# Mutating a minibinder against phosphoribosylglycinamide formyltransferase

The target is phosphoribosylglycinamide formyltransferase, an enzyme of purine biosynthesis, from a Terrabacteria group organism. The site is mostly loops, flanked by helices, and mixes hydrophobic side chains, exposed backbone and several lysines.

Target sequence: MKIAIFGSGNGSNFQALAEYIIKNKNQYKLVMVICDKPNAYILERAKKLNIQSYLVDYNQHKSKTDAEKSIIDLLVNDEVDYILLAGFMKILSTSFIDKFQNRIINIHPSLLPSYPGIGAIKKAYDNHDEYIGVTTHYVDGGVDTGKIILQDKIKVNYEKSLEEITHEIHKIEHVLYIKTLQKLLQNYEQRD

Starting binder (64 residues): MENETPEEHRLRMIREDAKDRFEVYKPELLADPKEFFELLKQFDFPKPFYEYLMGFTYYELYLR

Modelled complex:
């Protein structure tokens, strides 16, 4: 099963996924990392892991459409099965999403449908929710509205700071994204 | 676009990115603009991105 990962920043979810895939090469192939930011640390992580990366700087293209066409050509040429979003900050166009229908995955730090959009952990923490969680889902063009794949949660200890809770949630993100990849493989193998 | 300077091109691409984000996040953004921008500060967008997004928000709230 051929995987591409998209990111714009630090790439901690990319690191966790890539390390897992490297240990499981008979089941998965991480064929590329797509990054839109020339100085993002995800590019350095990819180099250190010997993973092919592509910088697609939208400023070097005539338009968003031309930048997306470049990305599509890379994905199609390498026959990518799934795209995993890992801190990717560009809004994908409807035509891009339709081209890869049911093949684009996102991870969001809430128990969706609760707290879609930005600042989910802070909003849940400030509301003193008993549980804060993480969701993986398909991308359908809305803000965190696609079909849910998996969820996980922690019971919040409010003696801890928001920063400490955020760190715990990021650890759960890594585990949940790996479990999601395993579930995608089960569906992929059942196609035949 | 052929007569665009590199800086004019950069600003147009940033404006288009800000417009895409405005349209996608409009309900959340218009419901509480101050909170949205406070949360958005944690991201590393270029300064013109925030300025364009604020302009779209102001226009929608007060001028439309």
């Amino acid at each position: 099963m051929k995987i591409a990962i998209f990111g714009s920043g630090n790439g901690s979810n990319f690191q966790a996924l890539a390390e897992y895939i490297i240990k499981n090469k008979n089941q998965y192939k991480l064929v590329m990392v797509i990054c839109d930011k020339p100085n993002a640390y995800i590019l350095e992580r990819a180099k250190k892991l010997n993973i092919q990366s592509y910088l697609v700087d939208y400023n070097q293209h005539k338009s968003k459409t031309d930048a997306e066409k470049s990305i599509i050509d890379l994905l199609v040429n390498d026959e990518v099965d799934y795209i995993l979003l890992a801190g990717f900050m560009k809004i994908l166009s409807t035509s891009f999403i339709d081209k890869f229908q049911n093949r684009i995955i996102n991870i969001h730090p809430s128990l969706l449908p609760s707290y879609p959009g930005i600042g989910a952990i802070k909003k849940a923490y400030d509301n003193h929710d008993e549980y804060i969680g993480v969701t993986t889902h398909y991308v359908d063009g809305g803000v965190d509205t696609g079909k849910i794949i998996l969820q996980d949660k922690i019971k919040v200890n409010y003696e801890k700071s928001l920063e400490e809770i955020t760190h715990e949630i990021h650890k759960i993100e890594h585990v949940l994204y790996i479990k999601t990849l395993q579930k995608l493989l089960q569906n992929y193998e059942q196609r035949d | 676009m052929e007569n665009e300077t590199p800086e004019e091109h950069r600003l147009r691409m940033i404006r288009e990115d800000a417009k895409d984000r405005f349209e996608v996040y409009k309900p959340e953004l218009l419901a509480d603009p101050k909170e949205f921008f406070e949360l958005l500060k944690q991201f590393d967008f270029p300064k013109p991105f925030y300025e364009y997004l604020m302009g779209f928000t102001y226009y929608e709230l007060y001028l439309r």

The binder engaged this site mainly through its first two helices. Every structure here is a model, and every gain, loss or tie was calculated rather than measured.

## D20Q/Y25V

In the binder's first helix, Asp20 formed a salt bridge with the target's Lys64 and touched Ile91, while Tyr25 lay against target residues Gly117, Ile118 and Val143. The mutant underperformed badly in silico, with no reliable binding geometry. Losing the charge, the broad ring or both could have been responsible.

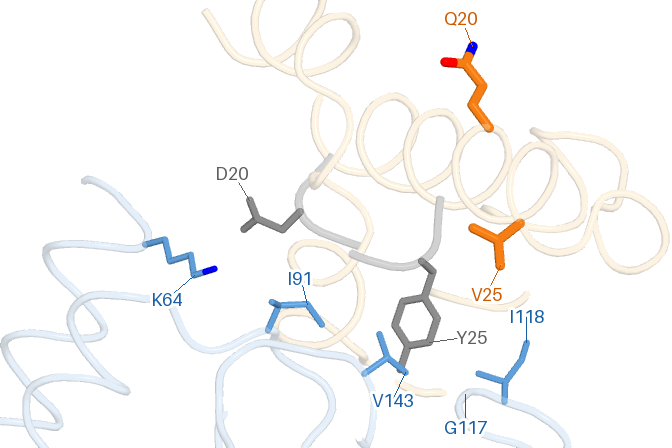
D20Q/Y25V laid onto the earlier pose near Lys64, Ile91, Ile118 and Val143, with old side chains gray, new ones orange and target residues blue. Throughout, dashed lines are the polar contacts of just the one model drawn; only those that persist from model to model count as bonds in the text.

## E28R/L40P

Binder Glu28, in the first helix, paired with the target's Lys123, and Leu40, in the second, contacted its Ile118. This mutant was predicted to bind more weakly. Arg28 hydrogen-bonded to the target's Pro116 backbone but brought positive charge near Lys123, which picked up binder Glu35 as a partner. Pro40 made no consistent contact and may have strained its helix, so either mutation could have hurt.

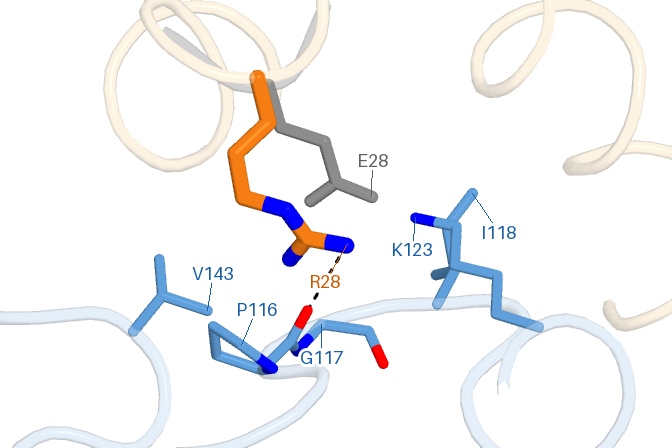
E28R beside target Pro116, Gly117, Ile118 and Lys123.

## E28K

Here the binder's partner for target Lys123 became lysine, with no other change. Predicted binding was far weaker, and the complex could not be modelled with confidence. Trading attraction for repulsion was the likely cause; arginine's backbone hydrogen bond may have softened that penalty in the previous mutant.

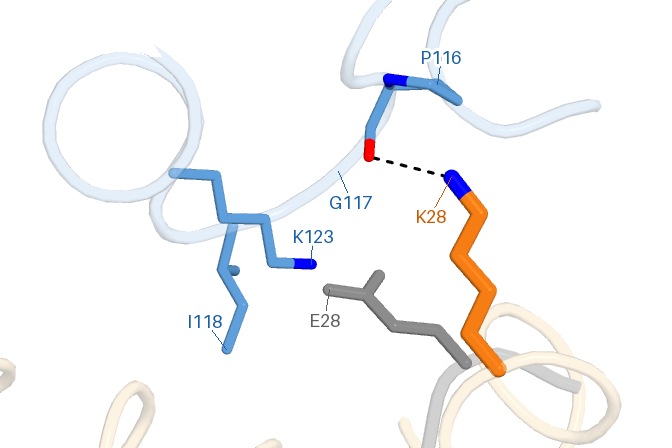
E28K near target Pro116, Ile118 and Lys123.

## M1D/D20W

The binder's terminal Met1 only grazed target Lys62, whereas Asp20 sat against Lys64 and Ile91. The pair underperformed heavily in silico and yielded no dependable pose. I would suspect the bulky, uncharged tryptophan, though it was not tested alone.

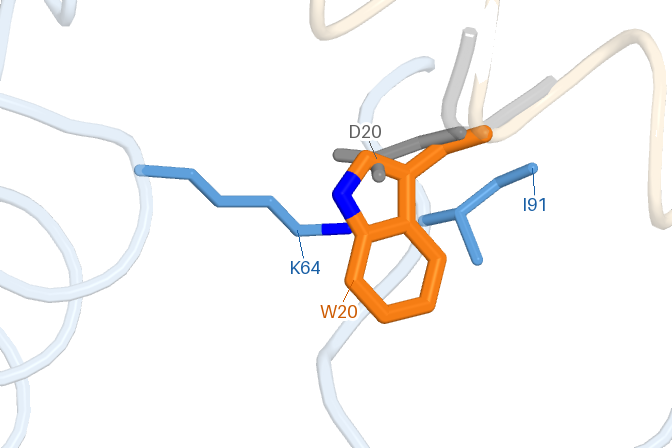
D20W next to target Lys64 and Ile91.

## D20N/E28R

These mutations replaced the binder acids that paired with target Lys64 and Lys123. Binding was predicted to be much weaker, with the binder's placement uncertain. Asparagine nearly preserves aspartate's shape, which suggests charge mattered at position 20, but Arg28 and its nearby like charge confounded the comparison.

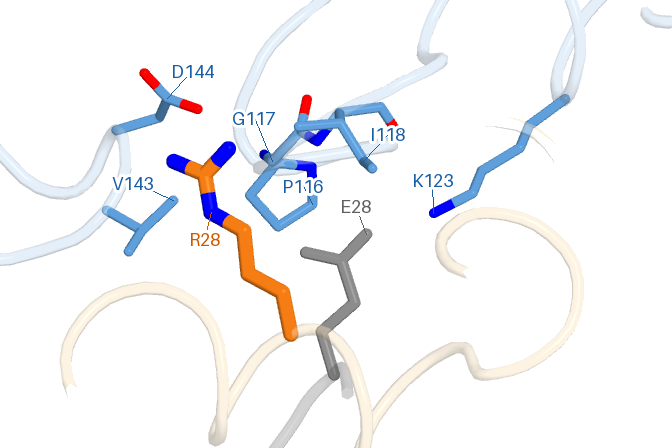
E28R laid onto the earlier pose, near target Pro116, Ile118, Lys123 and Val143.

## D20Y/F45Y

Binder Asp20, the partner of target Lys64, became tyrosine, as did Phe45, a loop residue resting on target Met89. In silico, the mutant underperformed by a wide margin and gave no trustworthy complex. Adding a hydroxyl at position 45 was the smaller chemical change, so the missing salt bridge seemed the likelier culprit.

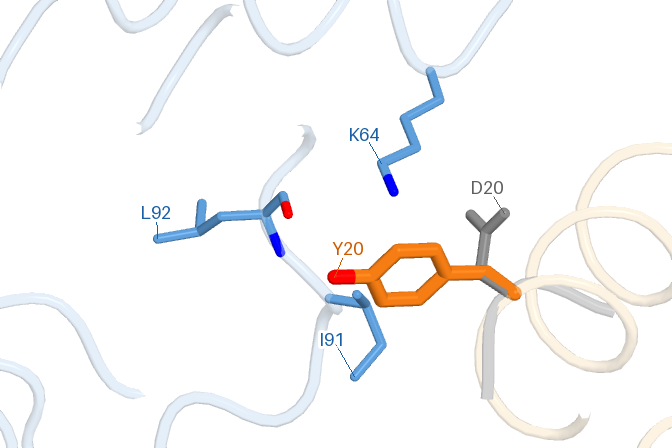
D20Y laid onto the earlier pose, with target Lys64, Ile91 and Leu92.

## L40Q/F45R

Binder Leu40 and Phe45 covered the target's Ile118 and Met89, respectively. Replacing them led to far weaker predicted binding and an unresolved pose. Polar side chains probably made poor partners for these greasy residues, though their separate effects remained unknown.

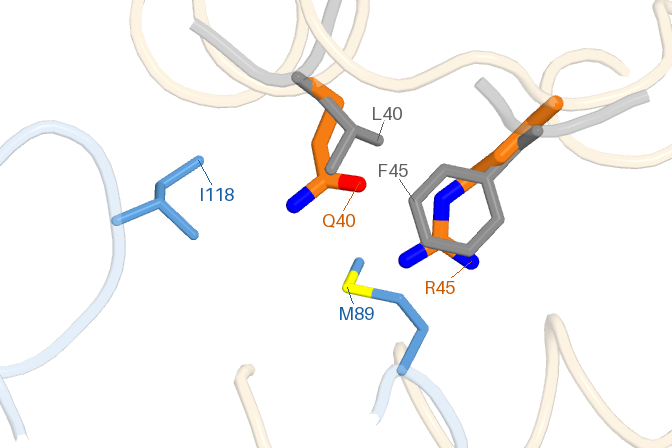
L40Q/F45R with target Met89 and Ile118.

## H9M/F36L

Early in the binder's first helix, His9 hydrogen-bonded to the backbone of target Asn59 and His61; Phe36, in the second helix, touched target Ile118. The mutant substantially underperformed in silico, without a convincing docked structure. Methionine cannot reproduce histidine's hydrogen bonding, and leucine offers less surface than phenylalanine, so both were plausible causes.

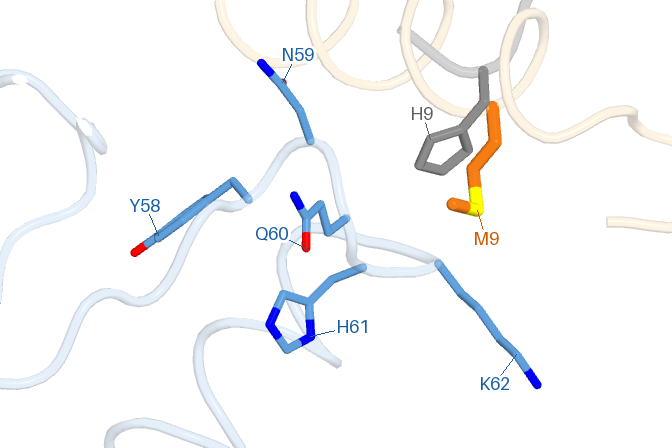
H9M beside the target stretch from Tyr58 to Lys62.

## H9E/L39A

Besides its backbone hydrogen bonds, binder His9 leaned on target Asn59 and Lys62. Leu39, in the binder's second helix, met target Ile118 and Gly119. This combination was predicted to bind far more weakly, and no clear pose emerged. Charged glutamate cannot donate hydrogen bonds, and alanine may have left the hydrophobic patch underfilled.

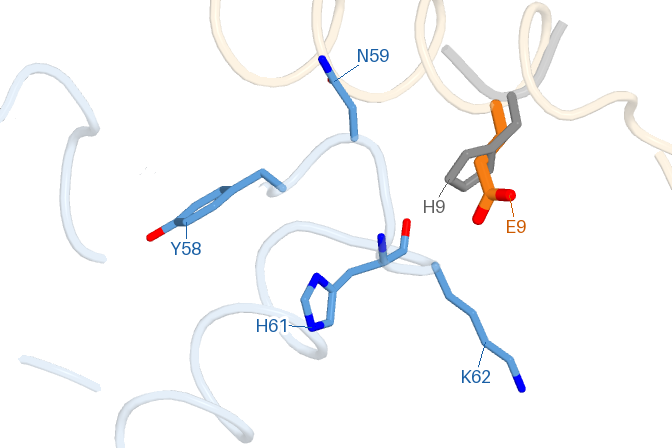
H9E near target Tyr58, Asn59, His61 and Lys62.

## V24K/E35P

Val24, in the binder's first helix, contacted target Val143, while Glu35, in the second, just brushed target Lys123. The mutant underperformed severely in silico and could not be placed reliably. A long, charged lysine in a hydrophobic spot could explain that, as could proline disrupting the helix.

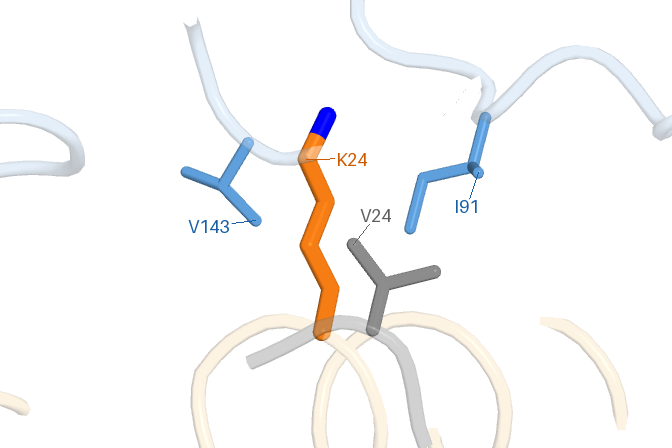
V24K with target Ile91 and Val143.

## F36R

Binder Phe36 was one of several hydrophobic residues around target Ile118. With arginine there, predicted binding weakened sharply and the pose became uncertain. As a single mutation, this was good evidence that the position disfavored positive charge in place of a nonpolar ring.

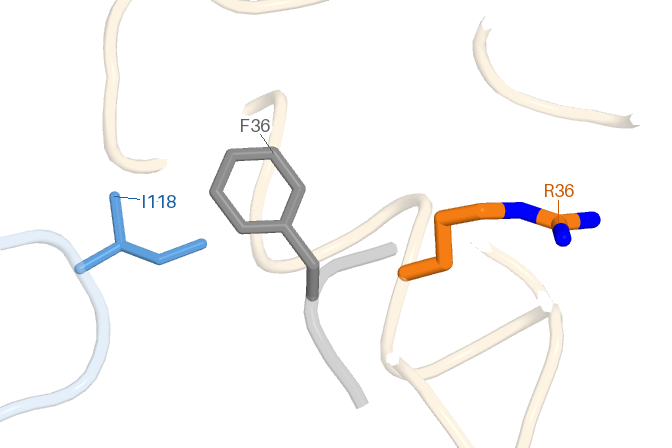
F36R laid onto the earlier pose beside target Ile118.

## V24A

This mutation trimmed the binder valine that touched target Val143. It outperformed the starting design in silico and became the best design so far. Ala24 contacted target Ile91 instead, while binder Glu28 gained contact with target Gly117 and a hydrogen bond to the Ile118 backbone. The smaller side chain probably let the helix settle more snugly.

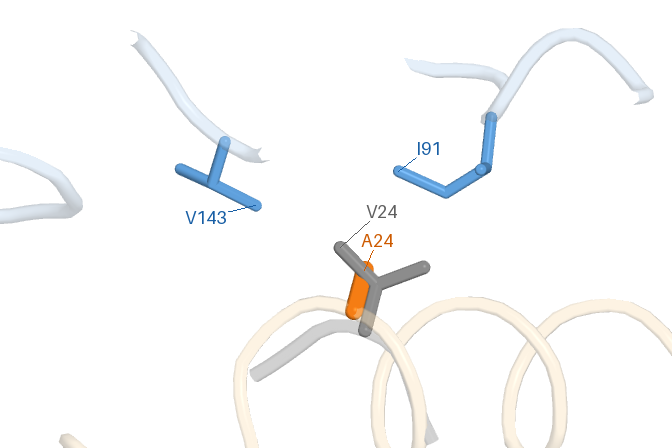
V24A with target Ile91 and Val143.

## R10T/D17E

On the V24A background, binder Arg10 barely reached target Asn59, and Asp17 lay against target Lys90, both from the first helix. Predicted binding was essentially unchanged, so neither mutation was kept. Thr10 hydrogen-bonded to Asn59 and the longer Glu17 formed a salt bridge with Lys90, but binder Phe43 lost contact with target Ile118. The gains and the loss may have cancelled.

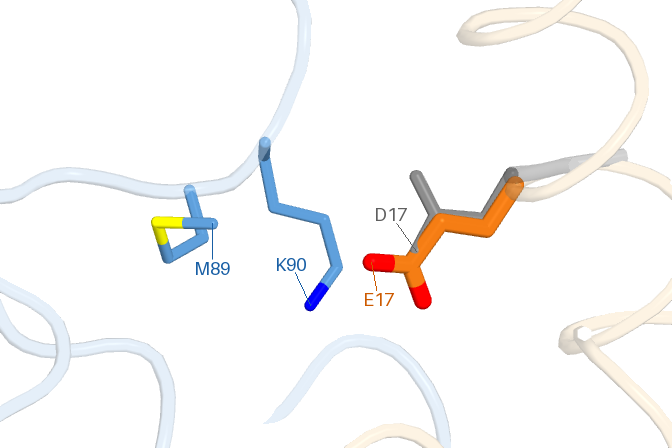
D17E near target Met89 and Lys90.

## R21Y/E28Q

Arg21, in the binder's first helix, hydrogen-bonded to the target's Met89 backbone. Binder Glu28 contacted target Gly117, Ile118 and Lys123. The mutant was predicted to bind more tightly than V24A alone, and both mutations joined the best design so far.

Tyr21 retained the hydrogen bond and added ring contacts with Met89 and Ile91. Gln28 preserved the Gly117 contact and the Ile118 backbone bond, while binder Glu35 took over the Lys123 salt bridge. Position 28 evidently could do without a negative charge here, although neither mutation could be credited separately.

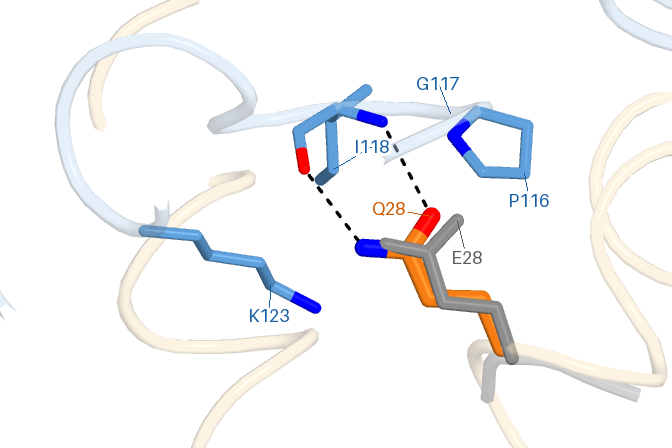
E28Q with target Pro116, Gly117, Ile118 and Lys123.

## Y21F

This removed only the hydroxyl from binder Tyr21, which hydrogen-bonded to target Met89 and rested on Met89 and Ile91. The mutant underperformed the best design so far in silico and was dropped. Phe21 lost the hydrogen bond and kept only a glancing contact with Ile91, suggesting that the hydroxyl also held the ring in place.

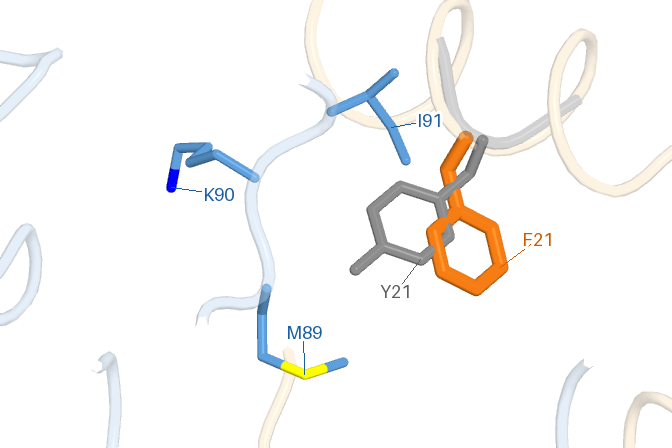
Y21F beside target Met89, Lys90 and Ile91.

## L39V

Binder Leu39, against target Ile118 and Gly119, was shortened to valine. The mutant performed about equally in silico, and leucine stayed. Val39 kept both contacts, so a smaller branched side chain apparently sufficed. The binder's Glu35 salt bridge and Phe43 contact with Ile118 disappeared, and the contacts do not explain why that cost so little.

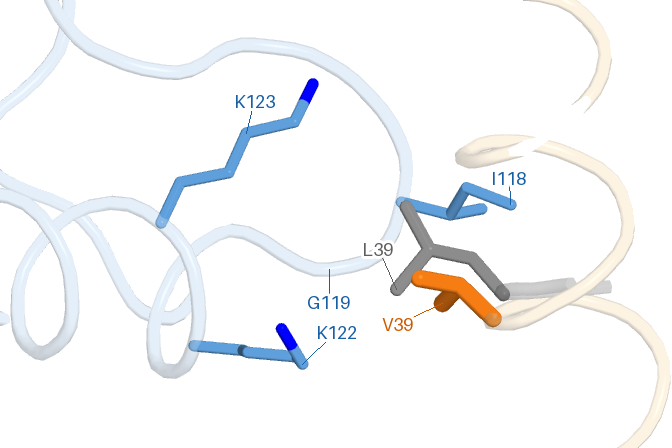
L39V near target Ile118, Gly119, Lys122 and Lys123.

## The final design

The best design overall was V24A/R21Y/E28Q, which far outperformed the start in silico and had a confidently modelled interface.

Final binder: MENETPEEHRLRMIREDAKDYFEAYKPQLLADPKEFFELLKQFDFPKPFYEYLMGFTYYELYLR

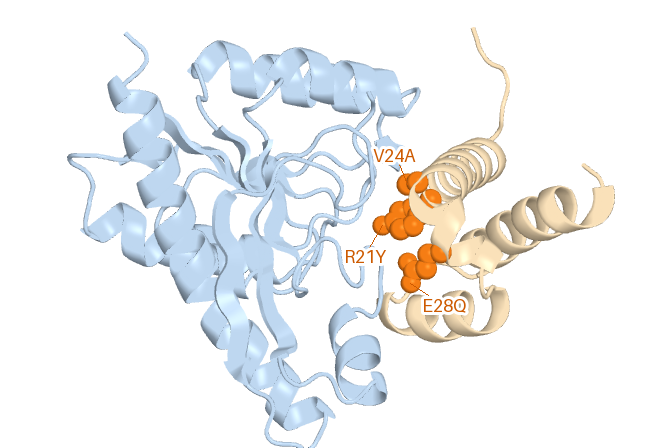
The final complex, with the target pale blue, the binder pale orange and the mutated side chains as orange spheres.

## What this target wants

The predictions favored hydrophobic cover over the target's Ile118 and Met89, supplied by binder Tyr25, Phe36, Leu39, Leu40, Phe43 and Phe45. They also favored a small residue at binder position 24 and tyrosine at 21, combining a ring with a backbone hydrogen bond. Valine was tolerated at 39.

Among the binder's polar residues, the models favored His9 against the target's Asn59 and His61 backbone, Asp20 opposite Lys64, Gln28 against the Ile118 backbone, and an acid within reach of Lys123. The case for His9 and Asp20 was less direct, since they were only changed in double mutants.

The clearest things to avoid, by these predictions, were positive charge at binder position 28 or 36 and loss of the Tyr21 hydroxyl. Prolines in the second helix and polar replacements in the hydrophobic patch also looked risky.